Target, translation initiation factor IF-3 from Pseudomonadota: MEEFAIAIRRGRGRPQQPEAPKDRINKAITGTPEVRLIDAEGEQAGVVSIQDALAQAADAGLDLVEITAKANPPVCKIMDYGKYLYQQQKKQHEAKKKQKQVQLKEVKFRPGTEEGDYQVKLRNLVKFLEKGDRVKVTIWFRGREITHKELGLKVLERVRDDIQEFGTVEQMPKMEGRQMQMMVAPIKKK
Starting binder, a nanobody numbered sequentially from its first residue: EVQLVESGGGLVQPGGSLRLSCTTSTSLSSILQVGWYRQAPGKQRELVASIFDGDPTFYADSMKGRFTISRDNARNTVFLEMNNLTTEDTAVYYCNARVAASDDSSQDYWGQGTQVTVSS

Folding the sequences together gives this model.
């Protein structure tokens, strides 16, 4: 804990993002006797030996590229590595041009939310939707409130009706643990 | 940096269905690979399904035919439809995105997970 706090205080120039591992291709794919192979046509060829995967890539005049190292076995695809590199650069360039952080907001209600509190929270929910944010609308059940799930559902159904001009329900109300959740996305501005 | 938010988990009876959603903070078209993993209590995290570069879908053998991964680029959302669920599918499900970091490297980002519980 203390080491973590000290690292934070030394400044904001310590991001660890440049530690991304290099892509592995062809013979650089080591440490696994087998891979899940996606062939040049995009079809799953199943689990094959690394030797067979390399041979298939060579026969096609292409490369074997590891695309999911964290899978067991790793997933590899036969493709033109040069084309892959070009596509990665293009995607990074397009991502910078279109960089838009999708924000997910949360608005919490109680099963017995009073009308005044309801209106305040509804106003905040509408404001988030007007800003283009997605909103998770939750009912938190505390103690014996869990025996009155129907009250929570009624609140969420009311919210759905009240926001229909501003947003669309992407996920209908569902229980997740001790919470009832509904997801709402904004309606696009004309 | 990419943020991923999962939703749609919950309690379901055996034979039931669920649809998980993963909303990304950046355009799906700029993400090299998106996928779903799961981790049951006491087990290692395992791949469930993935989409590489928007074209190939990939499924673990035990999920083939029951689970379907899909994406909605307009909404920056990846879905996992799970059908005919059994108690063995009980796990925390994680969304993963692989994004290019440099010409020859990529970075994984993970969501916080959503709990799926299948019990009678």
């Amino acid at each position: 804990m203390e080491e973590f706090a000290i690292a934070i205080r030394r400044g904001r120039g310590r991001p660890q993002q440049p530690e991304a591992p290099k892509d592995r291709i062809n013979k650089a794919i080591t440490g696994t006797p087998e891979v899940r192979l996606i062939d040049a046509e995009g079809e799953q060829a199943g689990v094959v030996s690394i030797q067979d995967a390399l041979a298939q890539a060579a026969d096609a005049g292409l490369d074997l590229v590891e695309i999911t190292a964290k899978a067991n076995p790793p997933v590899c695809k036969i493709m033109d590595y040069g084309k892959y590199l070009y596509q990665q650069q293009k995607k990074q360039h397009e991502a910078k041009k279109k960089q838009k952080q999708v924000q997910l907001k949360e608005v919490k209600f109680r099963p017995g939310t009073e009308e005044g509190d309801y209106q305040v929270k509804l106003r905040n929910l509408v404001k988030f939707l007007e800003k283009g944010d997605r909103v998770k609308v939750t009912i938190w059940f505390r103690g014996r409130e869990i025996t009155h799930k129907e009250l929570g559902l009624k609140v969420l159904e009311r919210v759905r009706d009240d926001i229909q001009e501003f947003g669309t329900v992407e996920q209908m109300p569902k229980m997740e643990g001790r919470q009832m959740q509904m997801m709402v996305a904004p309606i696009k501005k004309k | 940096e990419v943020q991923l938010v999962e939703s749609g988990g919950g309690l379901v009876q055996p034979g039931g269905s669920l649809r998980l959603s993963c909303t990304t903070s950046t355009s799906l078209s700029s993400i090299l690979q998106v996928g779903w993993y799961r981790q049951a209590p006491g087990k290692q995290r395992e791949l469930v399904a993935s989409i590489f570069d928007g074209d190939p879908t990939f499924y673990a053998d035990s999920m083939k035919g029951r689970f379907t991964i899909s994406r909605d680029n307009a909404r920056n959302t990846v879905f996992l439809e799970m059908n005919n669920l059994t108690t063995e599918d009980t796990a925390v499900y994680y969304c993963n995105a692989r994004v290019a970091a440099s010409d020859d490297s990529s970075q994984d980002y993970w969501g916080q997970g959503t709990q799926v519980t299948v019990s009678s």

The structures described here are computed models, and whether each change strengthens, weakens or preserves binding is likewise judged by computation, not by measurement.

Candidate 1: F58W with S106W

The substitutions F58W and S106W may render the binder, relative to the starting template, less potent at binding the target, according to the prediction. In the template, F58 in CDR2 lies against R36 and V75 of the target, while S106 in CDR3 pairs with P21 through a hydrogen bond between the two backbones. The modelled placement of the double variant is not reliable enough to assign contacts to either tryptophan. One plausible reason is bulk, since both new side chains are larger than those they replace, but the pair does not show which position matters more. The template is unchanged.

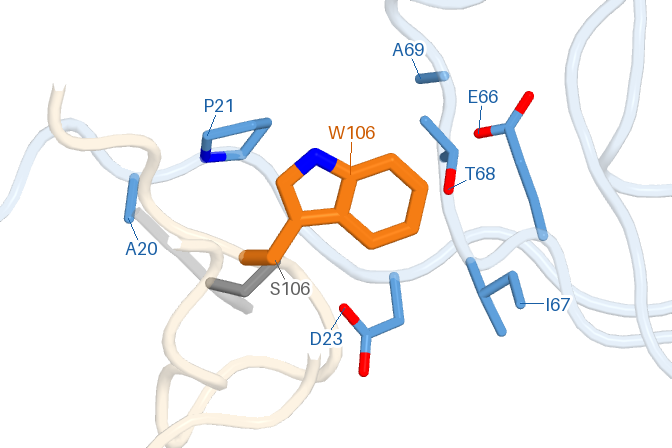
F58W with S106W, showing S106W laid onto the earlier design's pose, with the old side chain in gray, the new one in orange and target residues including A20, P21, D23 and I67 in blue. These views use one predicted model apiece and draw its polar contacts as dashes; the text follows the consensus of the predictions, so the two can differ.

Candidate 2: F58R with Y59R

The F58R and Y59R variant will presumably show weaker binding than the template, as computed. Both residues sit in CDR2. F58 again starts against R36 and V75, whereas its neighbor Y59 has no lasting contact with the target. No trustworthy pose emerges for the variant, so the fate of the two arginines cannot be read from the model. Placing positive charge near the target's own R36 is a likely source of repulsion, although the two substitutions are not separated. The starting design remains the template.

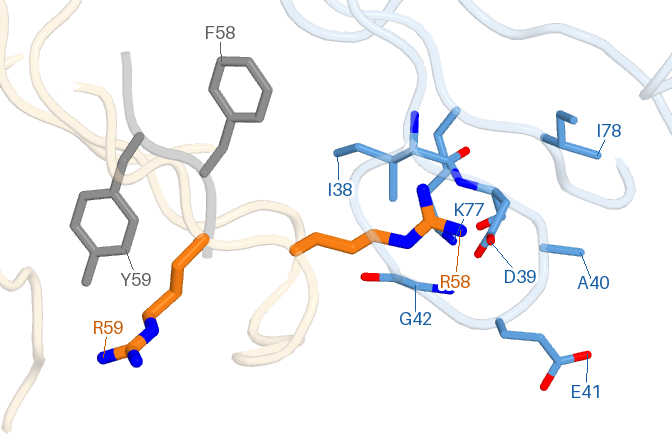
F58R and Y59R laid onto the earlier design's pose, beside target residues including I38, G42 and K77.

Candidate 3: S102R

With S102R in place, the target is predicted to be engaged worse than by the template. S102 belongs to CDR3 and makes only slight contact with Q92, on a helix of the target. The long, positively charged arginine yields no dependable pose, and therefore no contacts that can be compared with the serine's. The contacts do not explain the result. The template stays as it is.

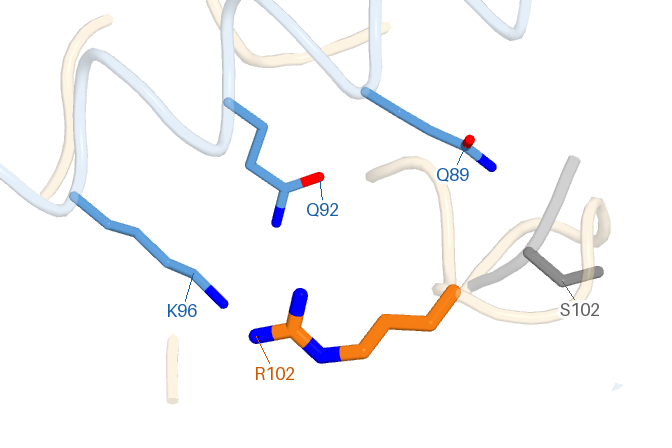
S102R in CDR3, with target residues Q89, Q92 and K96.

Candidate 4: L32R with S105R

Together, L32R and S105R are predicted to render the binder far more potent at binding the target than the template, and both are carried forward. L32, in CDR1, originally rests against Q88 of the target; R32 instead forms a salt bridge with D23. In CDR3, S105 touches only A20, while R105 reaches E19, A20, P21 and K22, forms a salt bridge with E19 and hydrogen-bonds to the backbone of A20. It also sits near the like-charged K22. The whole binder shifts in the model: Y37 gains a hydrogen bond to the backbone of A69, and the D61 salt bridge with R36 is lost. The new pairings of opposite charge probably help, but the two arginines arrive together and neither can be credited alone.

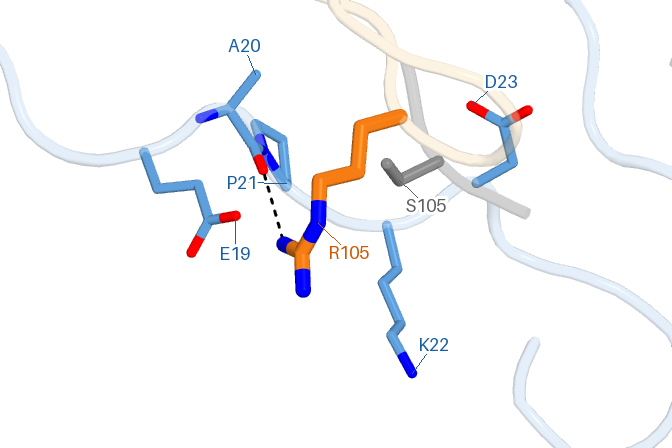
S105R in CDR3, with target residues E19, A20, P21, K22 and D23.

Candidate 5: S29D with Q107I

The variant carrying S29D and Q107I will presumably show stronger binding than the new template, by the same kind of prediction, and it becomes the template in turn. S29, in CDR1, makes slight contact with A95; D29 has an equally slight contact with K91. In CDR3, Q107 only grazes A20 and P21, whereas I107 settles firmly against A20. Elsewhere, the binder's L47 gains contact with T68 and its W110 with A69, while D104 loses contact with Y81. A nonpolar isoleucine is a reasonable match for the alanine, but the paired design leaves the contribution of each substitution open.

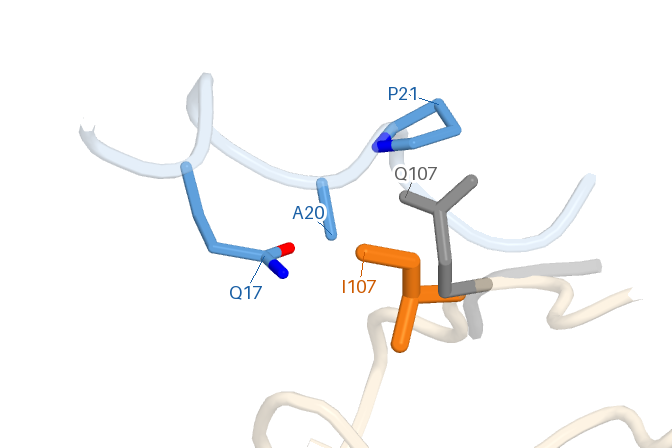
Q107I in CDR3, with target residues Q17, A20 and P21.

Candidate 6: R105S with I107E

With R105S and I107E in place, the target is expected to be engaged worse than by the template. The first substitution restores the original serine in CDR3, and the second puts a negative charge where the isoleucine was. R105 loses its salt bridge with E19 and its hydrogen bond to the backbone of A20; S105 keeps contact with A20 alone. I107 rests against A20, but E107 hardly meets it. D104 does gain a salt bridge with K22, which evidently does not compensate in the prediction. The loss of charge pairing and of nonpolar contact may both contribute, in proportions this pair cannot reveal. The template is retained.

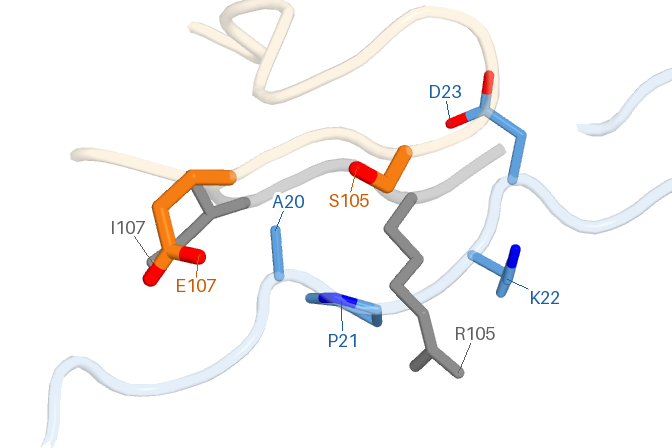
R105S and I107E, with the old binder laid onto the new pose and target residues A20, P21, K22 and D23.

Candidate 7: Q33L with R98L

The combination of Q33L and R98L may render the binder less potent at binding the target than the template, as modelled. Q33, in CDR1, touches T68 in the template. R98, in CDR3, also touches T68 and hydrogen-bonds to its backbone. L33 keeps T68 and adds I67, but L98 retains only a light contact with I67. Y37 also gives up its hydrogen bond to the backbone of A69, while Y37, D108 and W110 move against K70. Leucine's side chain cannot form the hydrogen bond that R98 supplies, which may account for part of the loss; the share due to Q33L is unresolved. The template does not change.

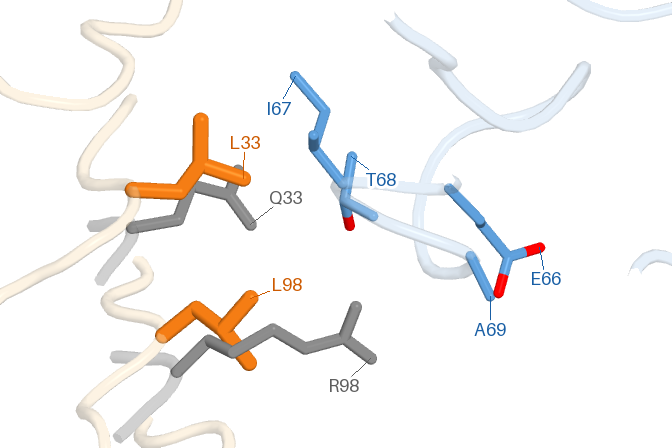
Q33L and R98L, with target residues E66, I67, T68 and A69.

Candidate 8: S106K

The S106K variant will presumably show weaker binding than the template, on the computed ranking. In the current pose, S106 in CDR3 hydrogen-bonds to D23, with its backbone contributing one of the bonds. K106 has neither of these and instead pairs backbone to backbone with P21. Q33 also loses contact with T68, Y37 loses contact with A69, and R45 comes close to the like-charged K70. Lysine's positive charge could in principle suit D23, yet no salt bridge appears in the model. The loss of the hydrogen bonds to D23 is the likelier explanation. S106 is kept.

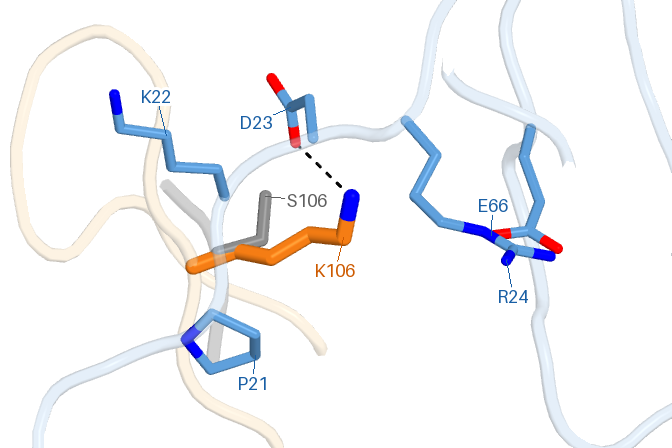
S106K in CDR3, with target residues including P21, K22, D23 and R24.

Candidate 9: F52P

With F52P in place, the target is predicted to be engaged worse than by the template. F52 is a CDR2 residue whose aromatic ring lies against I67, K77, M79 and Y84, spanning a loop, a strand and a helix of the target. P52 holds no lasting contact with any of them. Nearby, D53 loses contact with Y84, Y59 loses its backbone hydrogen bond to Q44, and L47 loses contact with T68. Proline is smaller than phenylalanine and has no aromatic ring, so it probably cannot fill the same space. The template keeps F52.

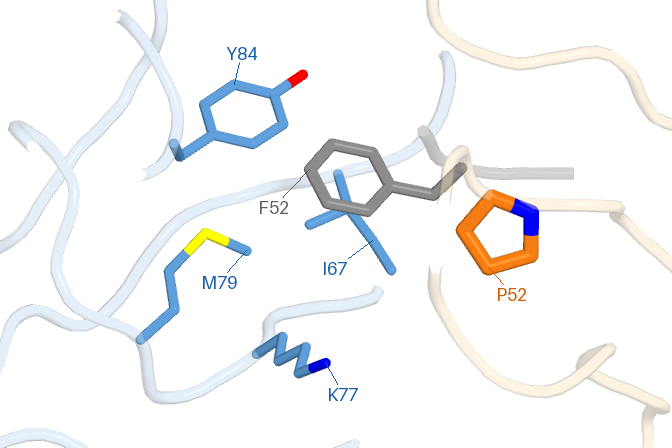
F52P in CDR2, with target residues I67, K77, M79 and Y84.

Candidate 10: S106I

The substitution S106I is predicted to render the binder far less potent at binding the target than the template. It revisits the CDR3 position where serine hydrogen-bonds to D23. I106 loses those bonds and, like K106, forms a backbone-to-backbone hydrogen bond with P21. The binder as a whole shifts: Y37 and Q33 lose their contacts with A69 and T68, while D55 gains a salt bridge with K77. Isoleucine's nonpolar side chain cannot hydrogen-bond to the charged D23, which probably contributes to the poor result. The template still carries S106.

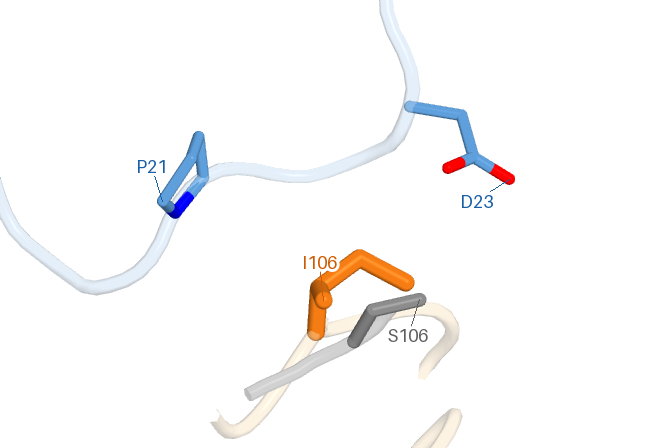
S106I in CDR3, with target residues P21 and D23.

Candidate 11: D53Q with A100G

The D53Q and A100G variant will presumably show far weaker binding than the template, as computed. D53, in CDR2, touches Y84, hydrogen-bonds to Q88 and forms a salt bridge with K91, all on one helix of the target. A100, in CDR3, has only a light contact with Q92. The variant gives no reliable pose, so its contacts remain unknown. Glutamine is polar but uncharged and cannot replace the salt bridge with K91, a probable reason for the loss, although A100G may also contribute. Both original residues stay in the template.

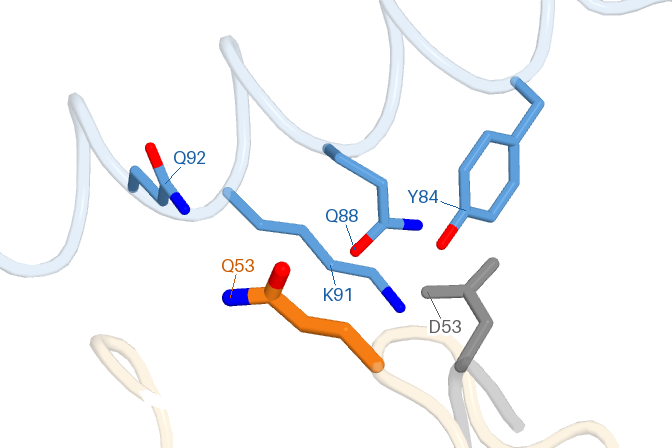
D53Q in CDR2, with target residues Y84, Q88, K91 and Q92.

Candidate 12: P56V

With P56V in place, the target is predicted to be engaged better than by the template, and the substitution is carried forward. P56 lies in CDR2 and makes no lasting contact with the target. V56 rests against I38, G42 and K77. The neighboring F58 gains contact with I67 but gives up R36, and contacts from L47 to T68 and from D53 to Y84 also disappear. The gain is plausibly due to the new nonpolar contact, notably with I38. As the only substitution made here, P56V accounts for the whole predicted improvement.

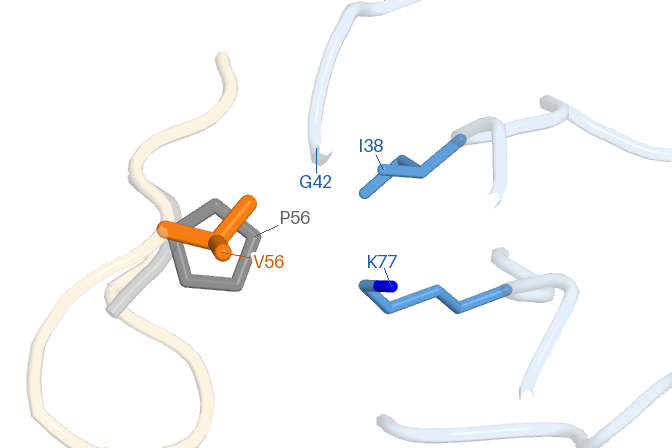
P56V in CDR2, with target residues I38, G42 and K77.

Candidate 13: R32L

The substitution R32L may render the binder less potent at binding the target than the template, according to the prediction. It returns this CDR1 position to its original leucine. R32 forms a salt bridge with D23; L32 lies against Y84 and Q88 instead. D104 gains a salt bridge with K22, but F58 loses contact with I38, Q44 and I67. The missing charge pair with D23 is the simplest explanation, and with no other substitution present, the result supports arginine at this position in the current design. R32 is retained.

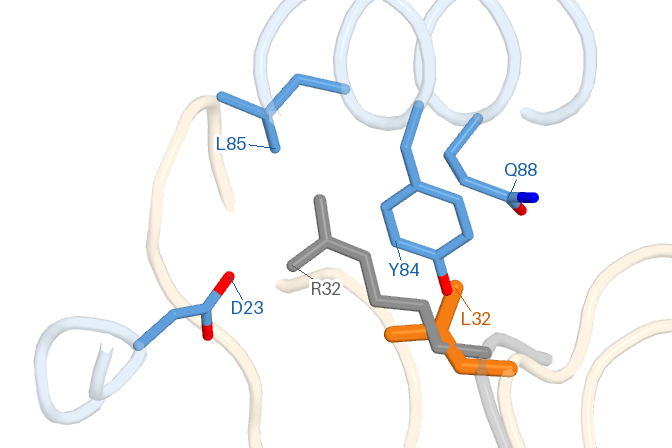
R32L in CDR1, with target residues D23, Y84, L85 and Q88.

Candidate 14: F52I with S106R

The variant with F52I and S106R will presumably show far weaker binding than the template, as modelled. In CDR2, F52 touches I67, K77, M79 and Y84, but I52 reaches only I67. In CDR3, S106 exchanges its hydrogen bonds to D23 for a backbone pairing with P21, and the R106 side chain rests against P21 and D23. V56 also loses G42, and F58 loses I38 and I67. The smaller, non-aromatic isoleucine probably leaves part of the F52 surface uncovered, though S106R may weigh as much. The template is unchanged.

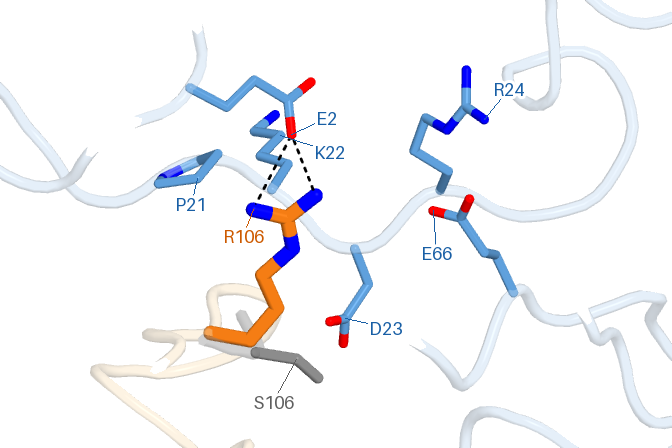
S106R in CDR3, with target residues including P21, K22, D23 and R24.

Candidate 15: F52L with Y59S

With F52L and Y59S in place, the target is expected to be engaged worse than by the template. Both positions are in CDR2. L52 touches I38 and I67 but no longer reaches K77, M79 or Y84. Y59 has a backbone hydrogen bond to Q44, while S59 makes only marginal contact with that residue. F58 also loses I67. Leucine is nonpolar like phenylalanine but smaller and without a ring, which may explain the narrower contact; the effect of Y59S cannot be separated. F52 and Y59 both remain.

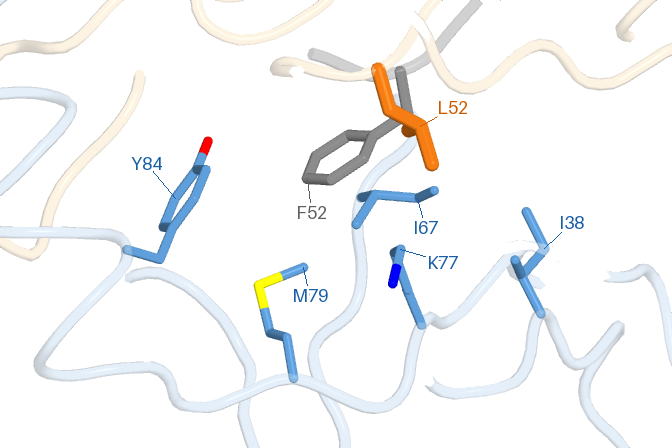
F52L in CDR2, with target residues I38, I67, K77, M79 and Y84.

Candidate 16: D104A with S106R

The pair D104A and S106R is predicted to render the binder far less potent at binding the target than the template. Both residues are in CDR3. A104 keeps the backbone-to-backbone hydrogen bond with D23 and adds contact with Y81. R106 forms a salt bridge with D23, hydrogen-bonds to the backbone of K22 and pairs with P21 through its backbone. The binder nevertheless shifts, and V56 loses G42 while F58 loses I38 and Q44. These local gains do not explain the poor result; the lost CDR2 contacts may be part of it. The template stands.

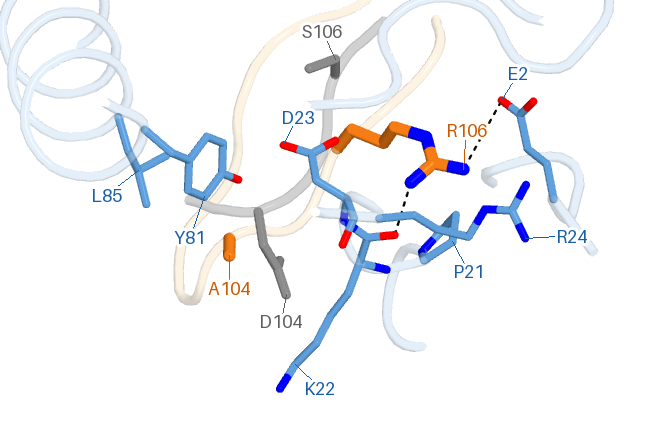
D104A and S106R in CDR3, with target residues including P21, K22, D23 and Y81.

Candidate 17: R32D with F58N

The R32D and F58N variant will presumably show far weaker binding than the template, on the computed ranking. R32, in CDR1, holds its salt bridge with D23, and F58, in CDR2, rests against I38, Q44, I67 and V75. The variant has no pose firm enough to define new contacts. An aspartate facing D23 would set like charges against each other, and polar asparagine is a poor substitute for phenylalanine among nonpolar residues. Either effect could contribute, and the pair does not rank them. Neither substitution is adopted.

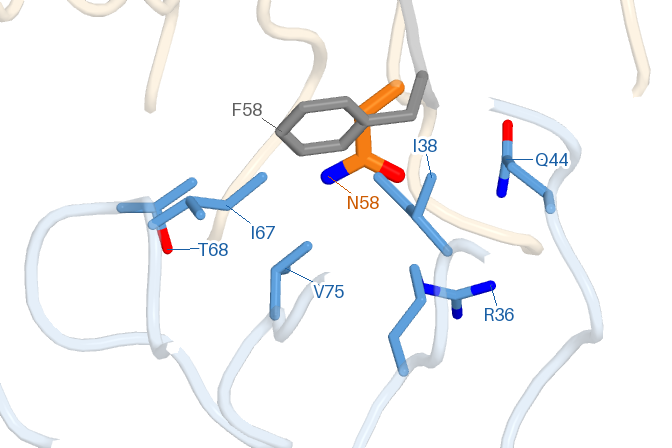
F58N in CDR2, laid onto the earlier design's pose, with target residues including I38, Q44, I67 and V75.

The final design

The best design overall is the template set by candidate 12, which carries S29D, L32R, P56V, S105R and Q107I. It is predicted to bind far better than the starting nanobody, and its modelled interface is well defined.

Final binder: EVQLVESGGGLVQPGGSLRLSCTTSTSLDSIRQVGWYRQAPGKQRELVASIFDGDVTFYADSMKGRFTISRDNARNTVFLEMNNLTTEDTAVYYCNARVAASDDRSIDYWGQGTQVTVSS

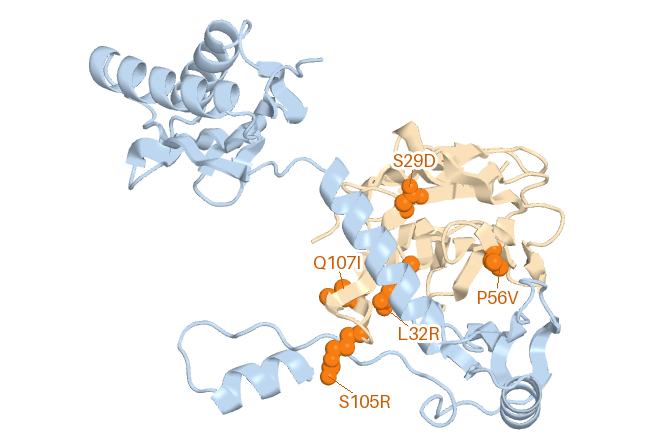
The whole final complex, with the target in pale blue, the binder in pale orange and the side chains that differ from the start as orange spheres.

What this target wants from a binder

The predictions favor charge that complements the target's loop at E19 to D23. Arginine at position 32 pairs with D23, and returning it to leucine on its own is predicted to weaken binding. Arginine at 105 meets E19 and the backbone of A20, but it was only ever changed alongside another residue, so its separate value is likely rather than shown. The same caution applies to isoleucine at 107, beside A20, and to D29, whose contact with K91 is slight.

In CDR2, the predictions favor nonpolar side chains against I38, I67, V75, K77 and M79. Valine at 56 is supported on its own. Phenylalanine at 52 outranks proline directly, and isoleucine and leucine in paired tests. Phenylalanine at 58 is also worth keeping, since tryptophan, arginine and asparagine all rank lower, though always in company. An acidic residue at 53 suits K91, again with the reservation that its replacement was paired.

Position 106 calls for a small, polar serine near D23. Lysine and isoleucine are each predicted to be worse alone, and arginine and tryptophan fare no better in pairs, even where arginine forms a salt bridge with D23. The predictions also advise against arginine at 102, and against replacing Q33 and R98 together with leucine. A new contact at one position is not enough if it costs the contacts around it.